# Mutating an antibody Fv against a Bacilli HTH araC/xylS-type domain-containing protein

Target sequence: MNENDTKRLVNKTEDYIEQHLADPITLAELAANVHLSPFHFHRIFTQYSDETLKAFVTRFKLERAAIYFGISNGQVTD

Starting Fv, numbered sequentially along each chain: VH: QVQLQQSGAELVRPGTSVKVSCKASGYTFTDYTMQWIKQRPGQGLEWIGVIFLDFDAADYNANFKGKATLTADKSSSIVYMQLSSLTSDDSAVYFCARAKTEDPTYLAYWGQGTTLTVSS VL: DVVMTQTPLSLPVSLGDQASISCSSSQSLVSSKGDNLLHWYLQKPGQSPKLLIYKASNRASGVPDRFSGSGSGTYFTLKISRVEAEDLGVYFCSQGLFDQDTFGGGTKLEIK

Here is the predicted structure of the unmutated complex.
Amino acid sequence: MNENDTKRLVNKTEDYIEQHLADPITLAELAANVHLSPFHFHRIFTQYSDETLKAFVTRFKLERAAIYFGISNGQVTD
Amino acid sequence: QVQLQQSGAELVRPGTSVKVSCKASGYTFTDYTMQWIKQRPGQGLEWIGVIFLDFDAADYNANFKGKATLTADKSSSIVYMQLSSLTSDDSAVYFCARAKTEDPTYLAYWGQGTTLTVSS
Amino acid sequence: DVVMTQTPLSLPVSLGDQASISCSSSQSLVSSKGDNLLHWYLQKPGQSPKLLIYKASNRASGVPDRFSGSGSGTYFTLKISRVEAEDLGVYFCSQGLFDQDTFGGGTKLEIK
């Protein structure tokens, strides 16, 4: 898998997380979304990121949820 | 000083089940996966599967689906491998192993191995 | 499925000899970052395997510089410049790129 394929994999993973912000997300779901085994997905993502996959998913969900609440209320705080 | 301490040798009968343990110390247990490797006498190494402690999930070599089940007790930092419906083909040394920090592609730390003998 | 082939299966040597072990893969082991995810382990009699070389050419901590790894893509070589008694045992290559780890069949380095 080349660098562009890894970027597409990460983008698809982020899109999936954003579509499921209110739900628990399993490793099997993340891997299936990009047509990989759980082990293959986990090791590609771990090589990409300086944090654990679980930490990344948790952080991304919280960041996107904060934007959603800000947009939904029509408020942006500085 | 990462350490992986495995449970002792097992002598069991065909058709039974056995549970092998791997106690981890010297690192943050849930930050890493744990893999299991089989070695039959005088044979090479065969990957059994991996447990993802950050997701409470496991993935298996197709040859071990239905044979091996990986679980963990996070409070005691122990991974378990249960082998079911034992036959003589299951007689082997079993290793738990962990990758190095940020590189999950090679196994830097190995347990001492657990010898399983299945005999009638 | 990735097939890992090691040659030779047995390598008899005298102490002080140079030794060379080959490992080939049915598929390229180059990752998206350009790393060759081919690794070497040594298993001494009665012991667990120990990491020797990672990513084709990097020596693990405490591994003497008489060990060197080379190769890329699908063909890799481990060399020992001067074999010592402590080097005897079985050498395994492995790949860490795909959906499971795959090991070569092993090469037994032994006294002739």
């Amino acid at each position: 898998m080349n660098e562009n394929d890894t970027k597409r994999l990460v983008n698809k993973t982020e899109d999936y997380i954003e579509q499921h912000l209110a739900d628990p997300i399993t490793l099997a779901e993340l891997a299936a979304n990009v047509h990989l085994s759980p082990f293959h997905f986990h090791r590609i993502f771990t090589q990409y990121s300086d944090e654990t996959l679980k930490a990344f998913v948790t952080r991304f969900k919280l960041e996107r949820a904060a934007i959603y609440f800000g947009i939904s209320n029509g408020q942006v705080t500085d | 000083q990462v350490q992986l301490q495995q449970s002792g040798a097992e002598l069991v009968r065909p058709g039974t089940s056995v549970k092998v343990s791997c106690k981890a110390s010297g690192y943050t247990f849930t930050d890493y996966t744990m893999q299991w490797i089989k070695q039959r006498p005088g044979q090479g190494l065969e990957w059994i599967g991996v447990i993802f402690l950050d997701f409470d999930a496991a993935d298996y070599n197709a040859n071990f689906k239905g044979k091996a089940t990986l679980t963990a007790d996070k409070s005691s930092s122990i991974v378990y491998m249960q082998l079911s419906s034992l036959t003589s083909d299951d007689s082997a040394v079993y290793f738990c192993a962990r990758a190095k920090t940020e590189d999950p592609t090679y196994l830097a730390y190995w347990g001492q191995g657990t010898t399983l003998t299945v005999s009638s | 499925d990735v097939v890992m082939t090691q040659t030779p299966l047995s390598l008899p040597v005298s102490l002080g000899d140079q030794a060379s072990i080959s490992c080939s893969s049915s598929q390229s082991l180059v990752s998206s970052k350009g790393d060759n995810l081919l690794h070497w382990y040594l298993q001494k009699p009665g012991q667990s395997p120990k990491l020797l070389i990672y990513k084709a050419s990097n020596r693990a901590s405490g591994v003497p510089d008489r060990f060197s790894g080379s190769g890329s893509g699908t063909y890799f070589t481990l060399k020992i410049s001067r074999v010592e008694a402590e080097d005897l045992g079985v050498y395994f290559c492995s790949q860490g790129l795909f959906d499971q780890d795959t090991f070569g069949g092993g090469t037994k380095l032994e006294i002739k």

All structures and binding effects described here are computed, and none has been measured.

## Design 1: heavy-chain F52L + D59M and light-chain D101E

Should this triple mutant be a priority to make?

Result: No, predicted binding falls sharply.

In the starting design, heavy-chain F52 in CDR-H2 rests against target L27, P38, F39 and H42, while D59 hydrogen-bonds to the target's F39 backbone. Light-chain D101 in CDR-L3 forms a salt bridge with target R43. The mutant cannot be placed reliably on the target, so its contacts are unknown, and the starting design remains the current lead.

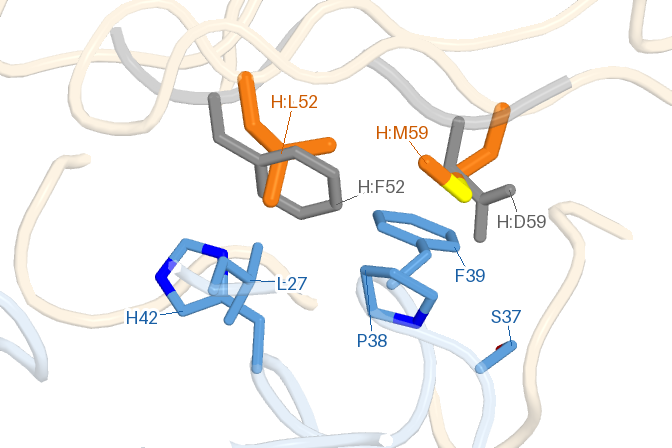
Heavy-chain F52L + D59M near target L27, P38, F39 and H42, with old side chains gray, new ones orange and target residues blue. Each close-up shows one of several predicted models, with close polar atoms joined by dashes; some don't hold up in repeat predictions, and the text doesn't count them.

## Design 2: light-chain D101Q

Is the D101Q variant going to bind the target worse?

Result: Yes, it is predicted to bind far worse.

Glutamine is longer than aspartate and uncharged, so it cannot form the salt bridge to target R43. This mutation alone leaves the Fv without a dependable pose, suggesting that the charge pair anchors the complex.

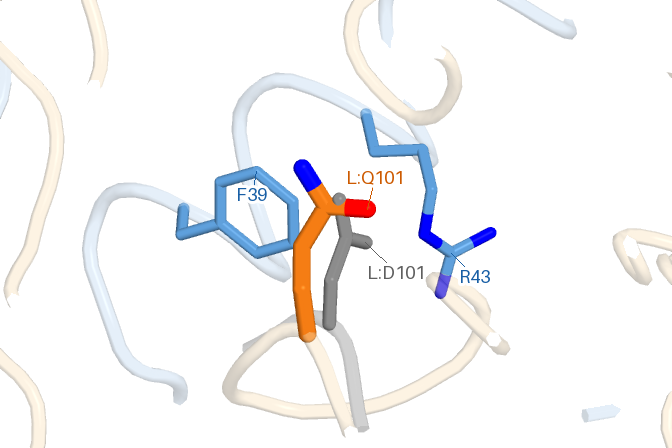
Light-chain D101Q beside target F39 and R43.

## Design 3: heavy-chain T33A + F52Y

With a budget only for improved binders, does this pair qualify?

Result: It doesn't; computed binding drops steeply.

Heavy-chain T33 in CDR-H1 only grazes target H42, whereas F52 lies on a largely nonpolar patch that may not welcome tyrosine's hydroxyl. No trustworthy pose emerges, so the contacts cannot say which mutation is responsible.

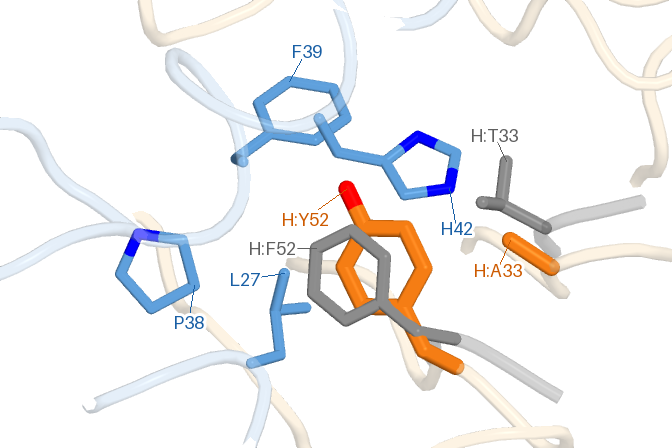
Heavy-chain T33A + F52Y near target L27, P38, F39 and H42.

## Design 4: heavy-chain D103Y and light-chain L37H

Would these mutations be a step backward?

Result: Yes, modelled binding worsens.

Both original residues merely brush target Q47, as does the new light-chain H37. Heavy-chain Y103 in CDR-H3 does more, lying against target T46 and hydrogen-bonding to Q47. Elsewhere, however, heavy-chain D54 loses its hydrogen bond to target H42, and other contacts shift. A local gain need not improve the whole interface.

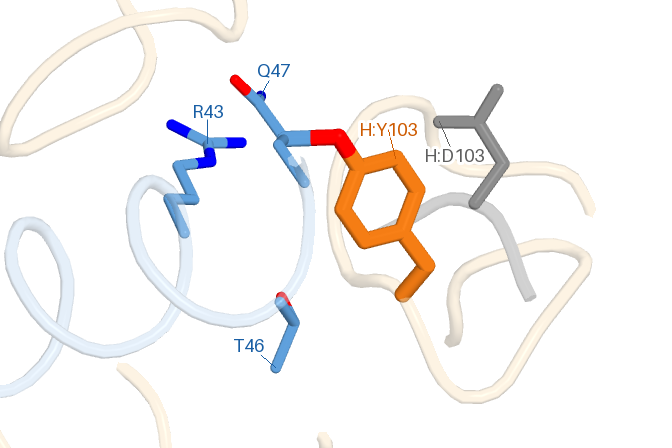
Heavy-chain D103Y near target R43, T46 and Q47, with the old binder laid onto the new pose.

## Design 5: heavy-chain P104T

What is the effect of P104T on binding?

Result: Positive, by prediction.

Heavy-chain P104 in CDR-H3 sits against target R43, T46 and Q47, with a backbone hydrogen bond to R43. Threonine keeps that bond, adds another through its hydroxyl, and trades the old packing for contact with target F39. This firmer hold on R43 probably outweighs losses elsewhere, including heavy-chain D54's bond to target H42. The design becomes the current lead.

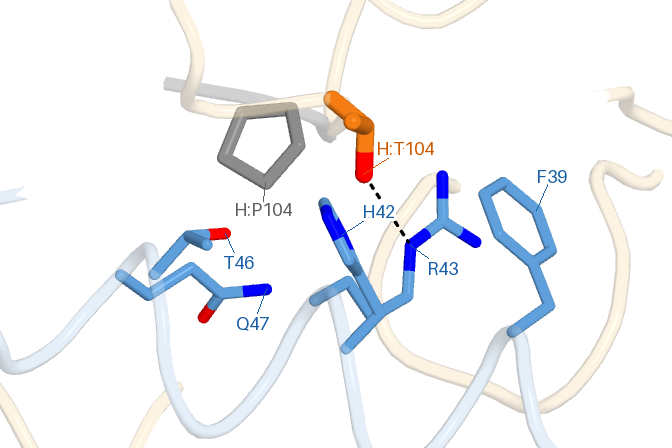
Heavy-chain P104T among target F39, H42, R43, T46 and Q47.

## Design 6: heavy-chain D59A + D103E and light-chain S32K

Does this combination deserve priority?

Result: No, expected binding falls far below the current lead's.

Alanine at heavy-chain 59 gives up both the packing on target P38 and F39 and the bond to the F39 backbone. In CDR-L1, light-chain K32 touches target M1 but loses serine's hydrogen bond to T6. Heavy-chain position 103 stays peripheral. Either lost bond could contribute.

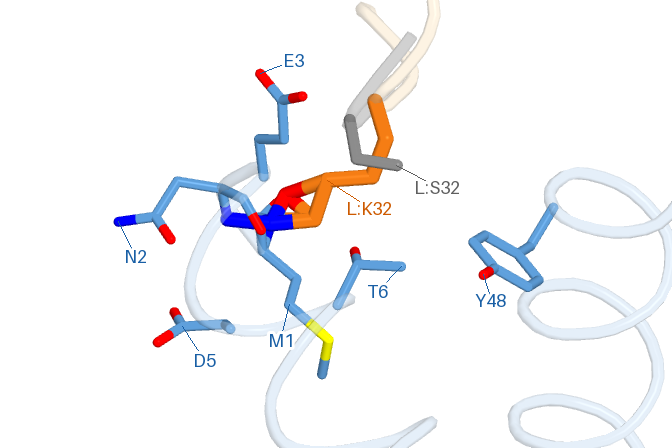
Light-chain S32K near target M1, N2, E3 and T6.

## Design 7: heavy-chain F52Y + D54E

Will this variant bind worse than the current lead?

Result: Yes, much worse, according to the prediction.

Heavy-chain Y52 retains target L27, F39 and H42 but loses P38, while E54 rests on target K54 just as aspartate does. So small a change hardly explains the drop. Still, F52Y also appears in design 3, which hints that the hydroxyl fits poorly.

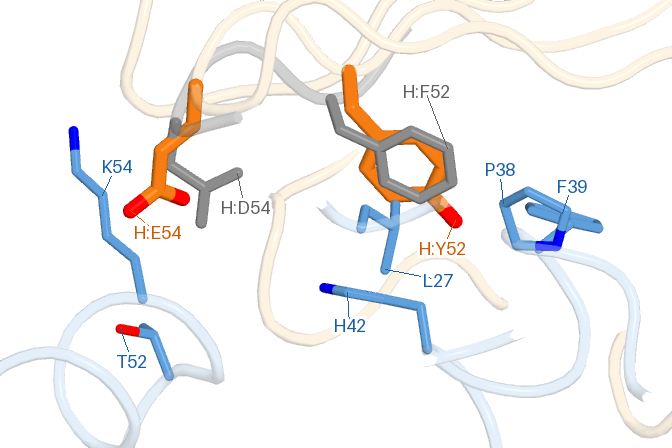
Heavy-chain F52Y + D54E near target L27, P38, F39, H42 and K54.

## Design 8: heavy-chain E102Q and light-chain S32R + D99E

If only stronger binders get made, does this one make the cut?

Result: It doesn't; predicted binding goes down a long way.

Heavy-chain Q102 keeps its predecessor's contact with target T52, and light-chain E99 stays on target H40. Light-chain R32 touches target T6 without serine's hydrogen bond. The Fv also becomes more positively charged, but neither change is tested separately.

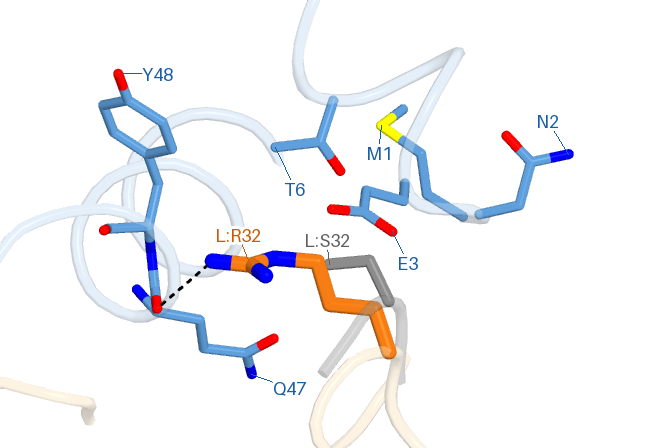
Light-chain S32R near target M1, N2, E3 and T6.

## Design 9: heavy-chain F55W and light-chain S31N

Would this pair set the binder back?

Result: No, it is a predicted step forward.

Heavy-chain F55 in CDR-H2 covers target L27, L53 and K54. Tryptophan's larger ring keeps these and extends to T26, L30 and V57, filling more of a hydrophobic surface. Light-chain N31 turns serine's glancing contact with target Q47 into a hydrogen bond. Either may help, and both carry forward in the current lead.

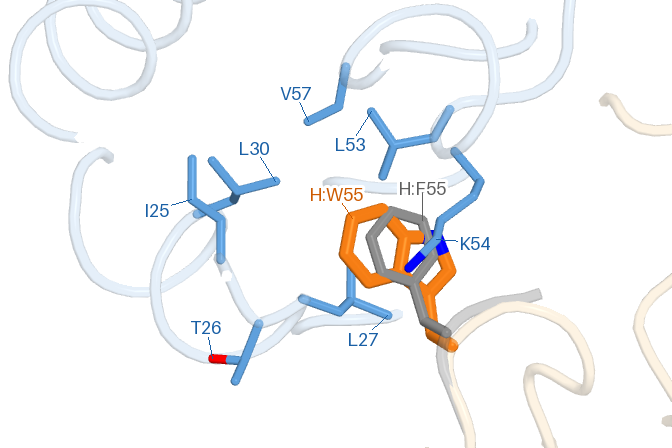
Heavy-chain F55W against target T26, L27, L30, L53, K54 and V57.

## Design 10: heavy-chain W55Q

How does W55Q affect binding?

Result: Negative, and strongly so in the prediction.

Glutamine touches target L27 and hydrogen-bonds to its backbone, but abandons the rest of tryptophan's patch. Even a new salt bridge between light-chain K33 and target D50 does not compensate. This single mutation suggests that broad nonpolar coverage matters more here than a polar bond.

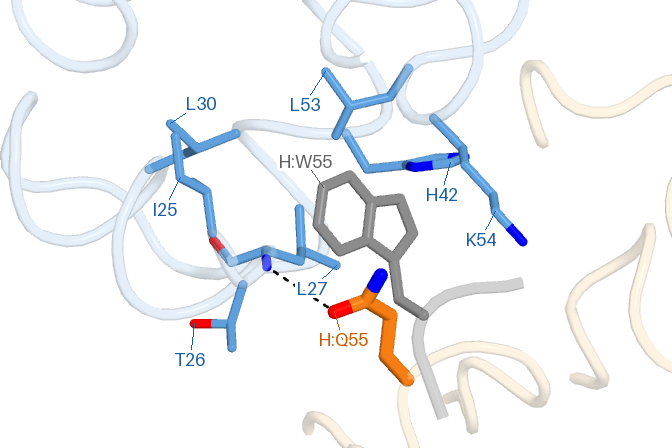
Heavy-chain W55Q near target T26, L27, L30, L53 and K54.

## Design 11: light-chain S32N + G96D

Should this pair move to the front of the queue?

Result: No, computed binding falls.

Light-chain S32 only skims the target's N-terminus in the current lead, and asparagine makes a hydrogen bond to target T6. Light-chain D96 keeps glycine's backbone bond to target R43, but heavy-chain T104 loses its own, along with its contact with target F39. A side chain at 96 may crowd this junction.

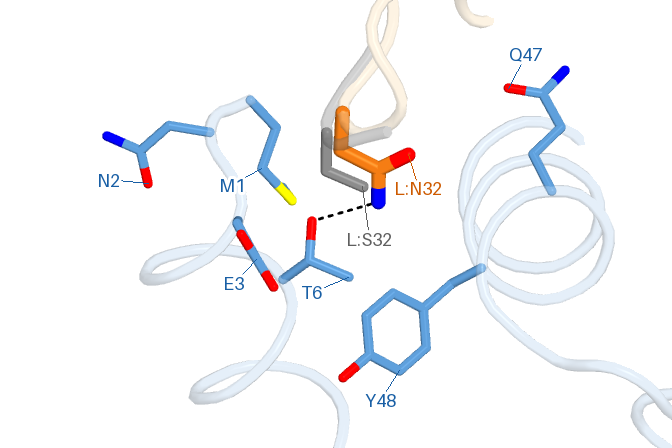
Light-chain S32N near target M1, N2, E3 and T6.

## Design 12: light-chain K33P

Is K33P going to weaken binding?

Result: No, the variant is predicted to bind about equally.

Light-chain K33 in CDR-L1 hydrogen-bonds to the backbone of target Q47. Proline loses that bond but settles against target Y48, to which light-chain S32 now hydrogen-bonds. The trade appears even, and the current lead keeps lysine.

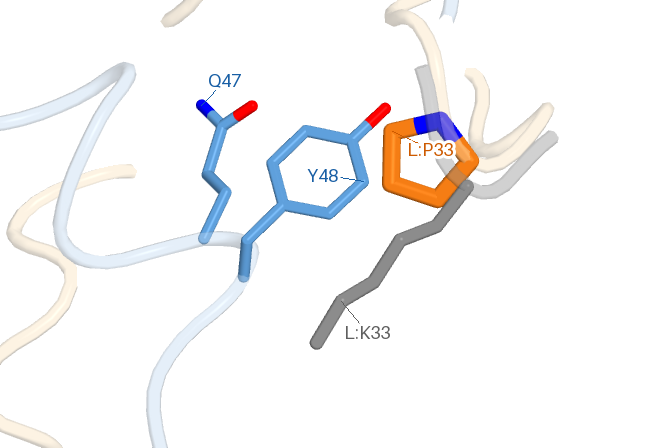
Light-chain K33P beside target Q47 and Y48.

## Design 13: heavy-chain D54E + W55F + T104R

On a budget reserved for improvements, does this trio qualify?

Result: It doesn't; modelled binding declines sharply.

Heavy-chain E54 gains hydrogen bonds to target T52 and K54, but F55 retreats from target T26, L30 and V57. Heavy-chain R104 moves from target F39 to H42 and keeps only the backbone bond to R43, whose positive charge may repel it. The losses at 55 and 104 plausibly outweigh the new bonds.

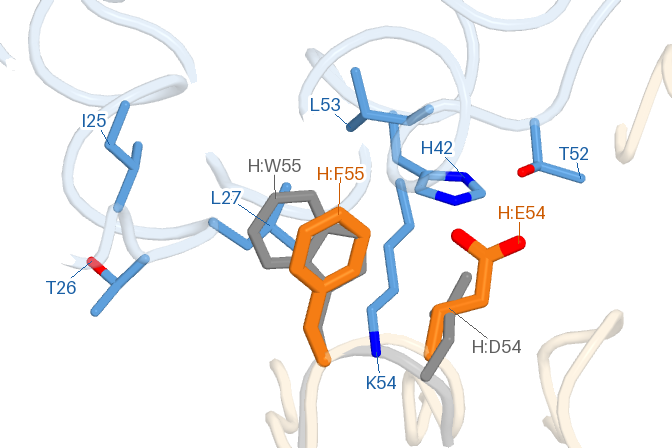
Heavy-chain D54E + W55F near target T26, L27, T52, L53 and K54.

## Design 14: heavy-chain T101K + E102L and light-chain L97M

Would this set be a step backward?

Result: No, expected binding takes a step forward.

In CDR-H3, heavy-chain K101 reaches target T52, where threonine makes no lasting contact. Heavy-chain L102 gives up glutamate's backbone bond to target T46 but spreads across D50, E51 and T52. Removing a negative charge and adding a positive one may suit this acidic loop. Light-chain M97 loses leucine's backbone bond to target H40. None can be credited alone, and all three enter the current lead.

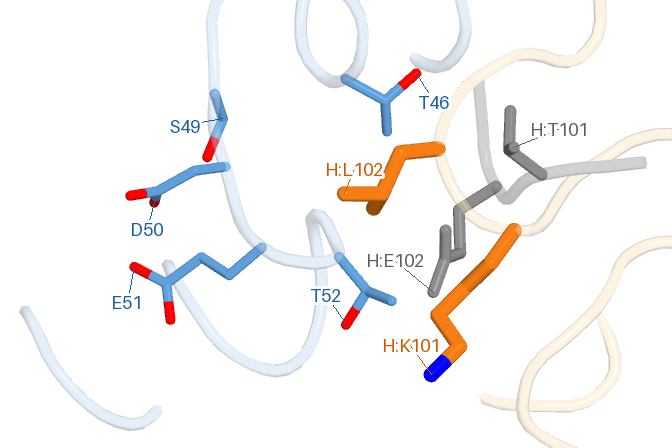
Heavy-chain T101K + E102L near target T46, D50, E51 and T52.

## Design 15: heavy-chain D54N and light-chain L37I + F98I

What do these mutations do to binding?

Result: Negative, as computed.

Heavy-chain N54 still touches target K54, though without aspartate's complementary charge. Light-chain I37 loses a faint contact with target Q47. Light-chain I98 preserves phenylalanine's contact with target H40 and its backbone bond to R43. These nearly unchanged contacts leave the decline unexplained.

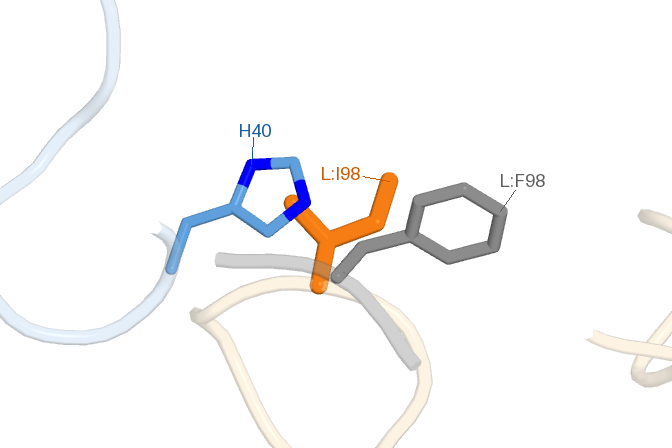
Light-chain F98I beside target H40.

## Design 16: light-chain S32T + D101S

Is this pair worth prioritizing?

Result: No, predicted binding falls heavily.

Light-chain T32 stays on target N2 but loses serine's hydrogen bond to T6. Light-chain S101 reduces the salt bridge with target R43 to a neutral hydrogen bond. Given design 2, the missing charge is the likelier cause, and the current lead stands.

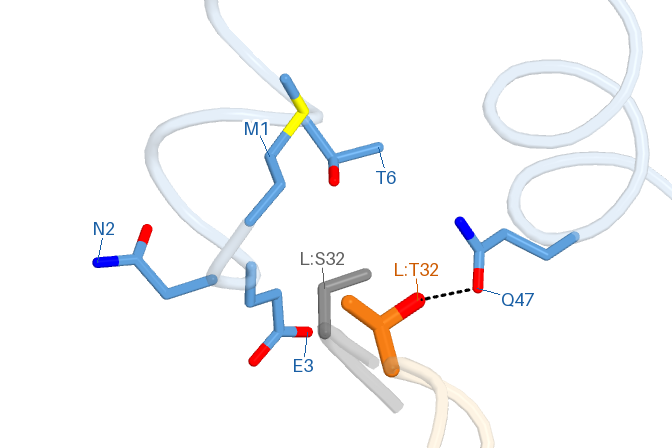
Light-chain S32T near target M1, N2, E3 and T6.

## What this target wants from a binder

Design 14 is the best overall and is predicted to bind far better than the starting Fv. It carries heavy-chain F55W + T101K + E102L + P104T and light-chain S31N + L97M.

Final sequence: VH: QVQLQQSGAELVRPGTSVKVSCKASGYTFTDYTMQWIKQRPGQGLEWIGVIFLDWDAADYNANFKGKATLTADKSSSIVYMQLSSLTSDDSAVYFCARAKKLDTTYLAYWGQGTTLTVSS VL: DVVMTQTPLSLPVSLGDQASISCSSSQSLVNSKGDNLLHWYLQKPGQSPKLLIYKASNRASGVPDRFSGSGSGTYFTLKISRVEAEDLGVYFCSQGMFDQDTFGGGTKLEIK

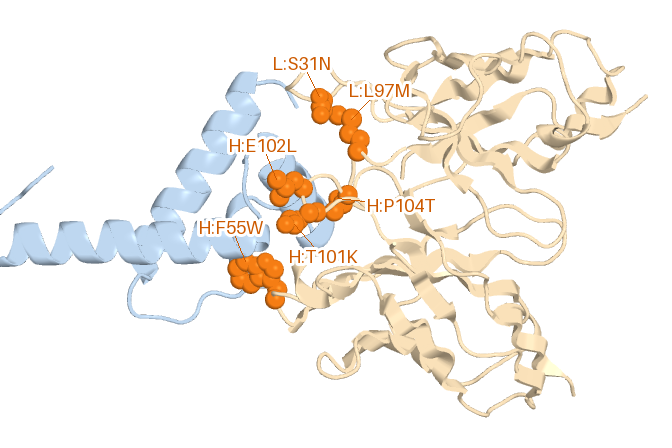
The final complex, with the target pale blue, the binder pale orange and side chains that differ from the start as orange spheres.

The predictions favor surrounding target R43 with polar partners: a salt bridge from light-chain D101, backbone bonds from light-chain G96 and F98, and a small hydroxyl-bearing threonine at heavy-chain 104.

They also favor aromatic coverage of the nonpolar surface, with heavy-chain F52 on target L27, P38, F39 and H42, and W55 reaching target L30, L53 and V57. Heavy-chain W47 and V50 flank target F39, and D59 bonds to its backbone.

With less certainty, since they arrive in combinations, the predictions favor heavy-chain K101 and L102 at the target's D50 to T52 loop, and light-chain N31 at target Q47. Light-chain 33 tolerates proline.

The clearest things to avoid are neutralizing light-chain D101 and putting a smaller polar residue at heavy-chain 55. Replacing heavy-chain F52, D54 or D59, or light-chain S32, also accompanies weaker predicted binding every time, though always alongside other mutations.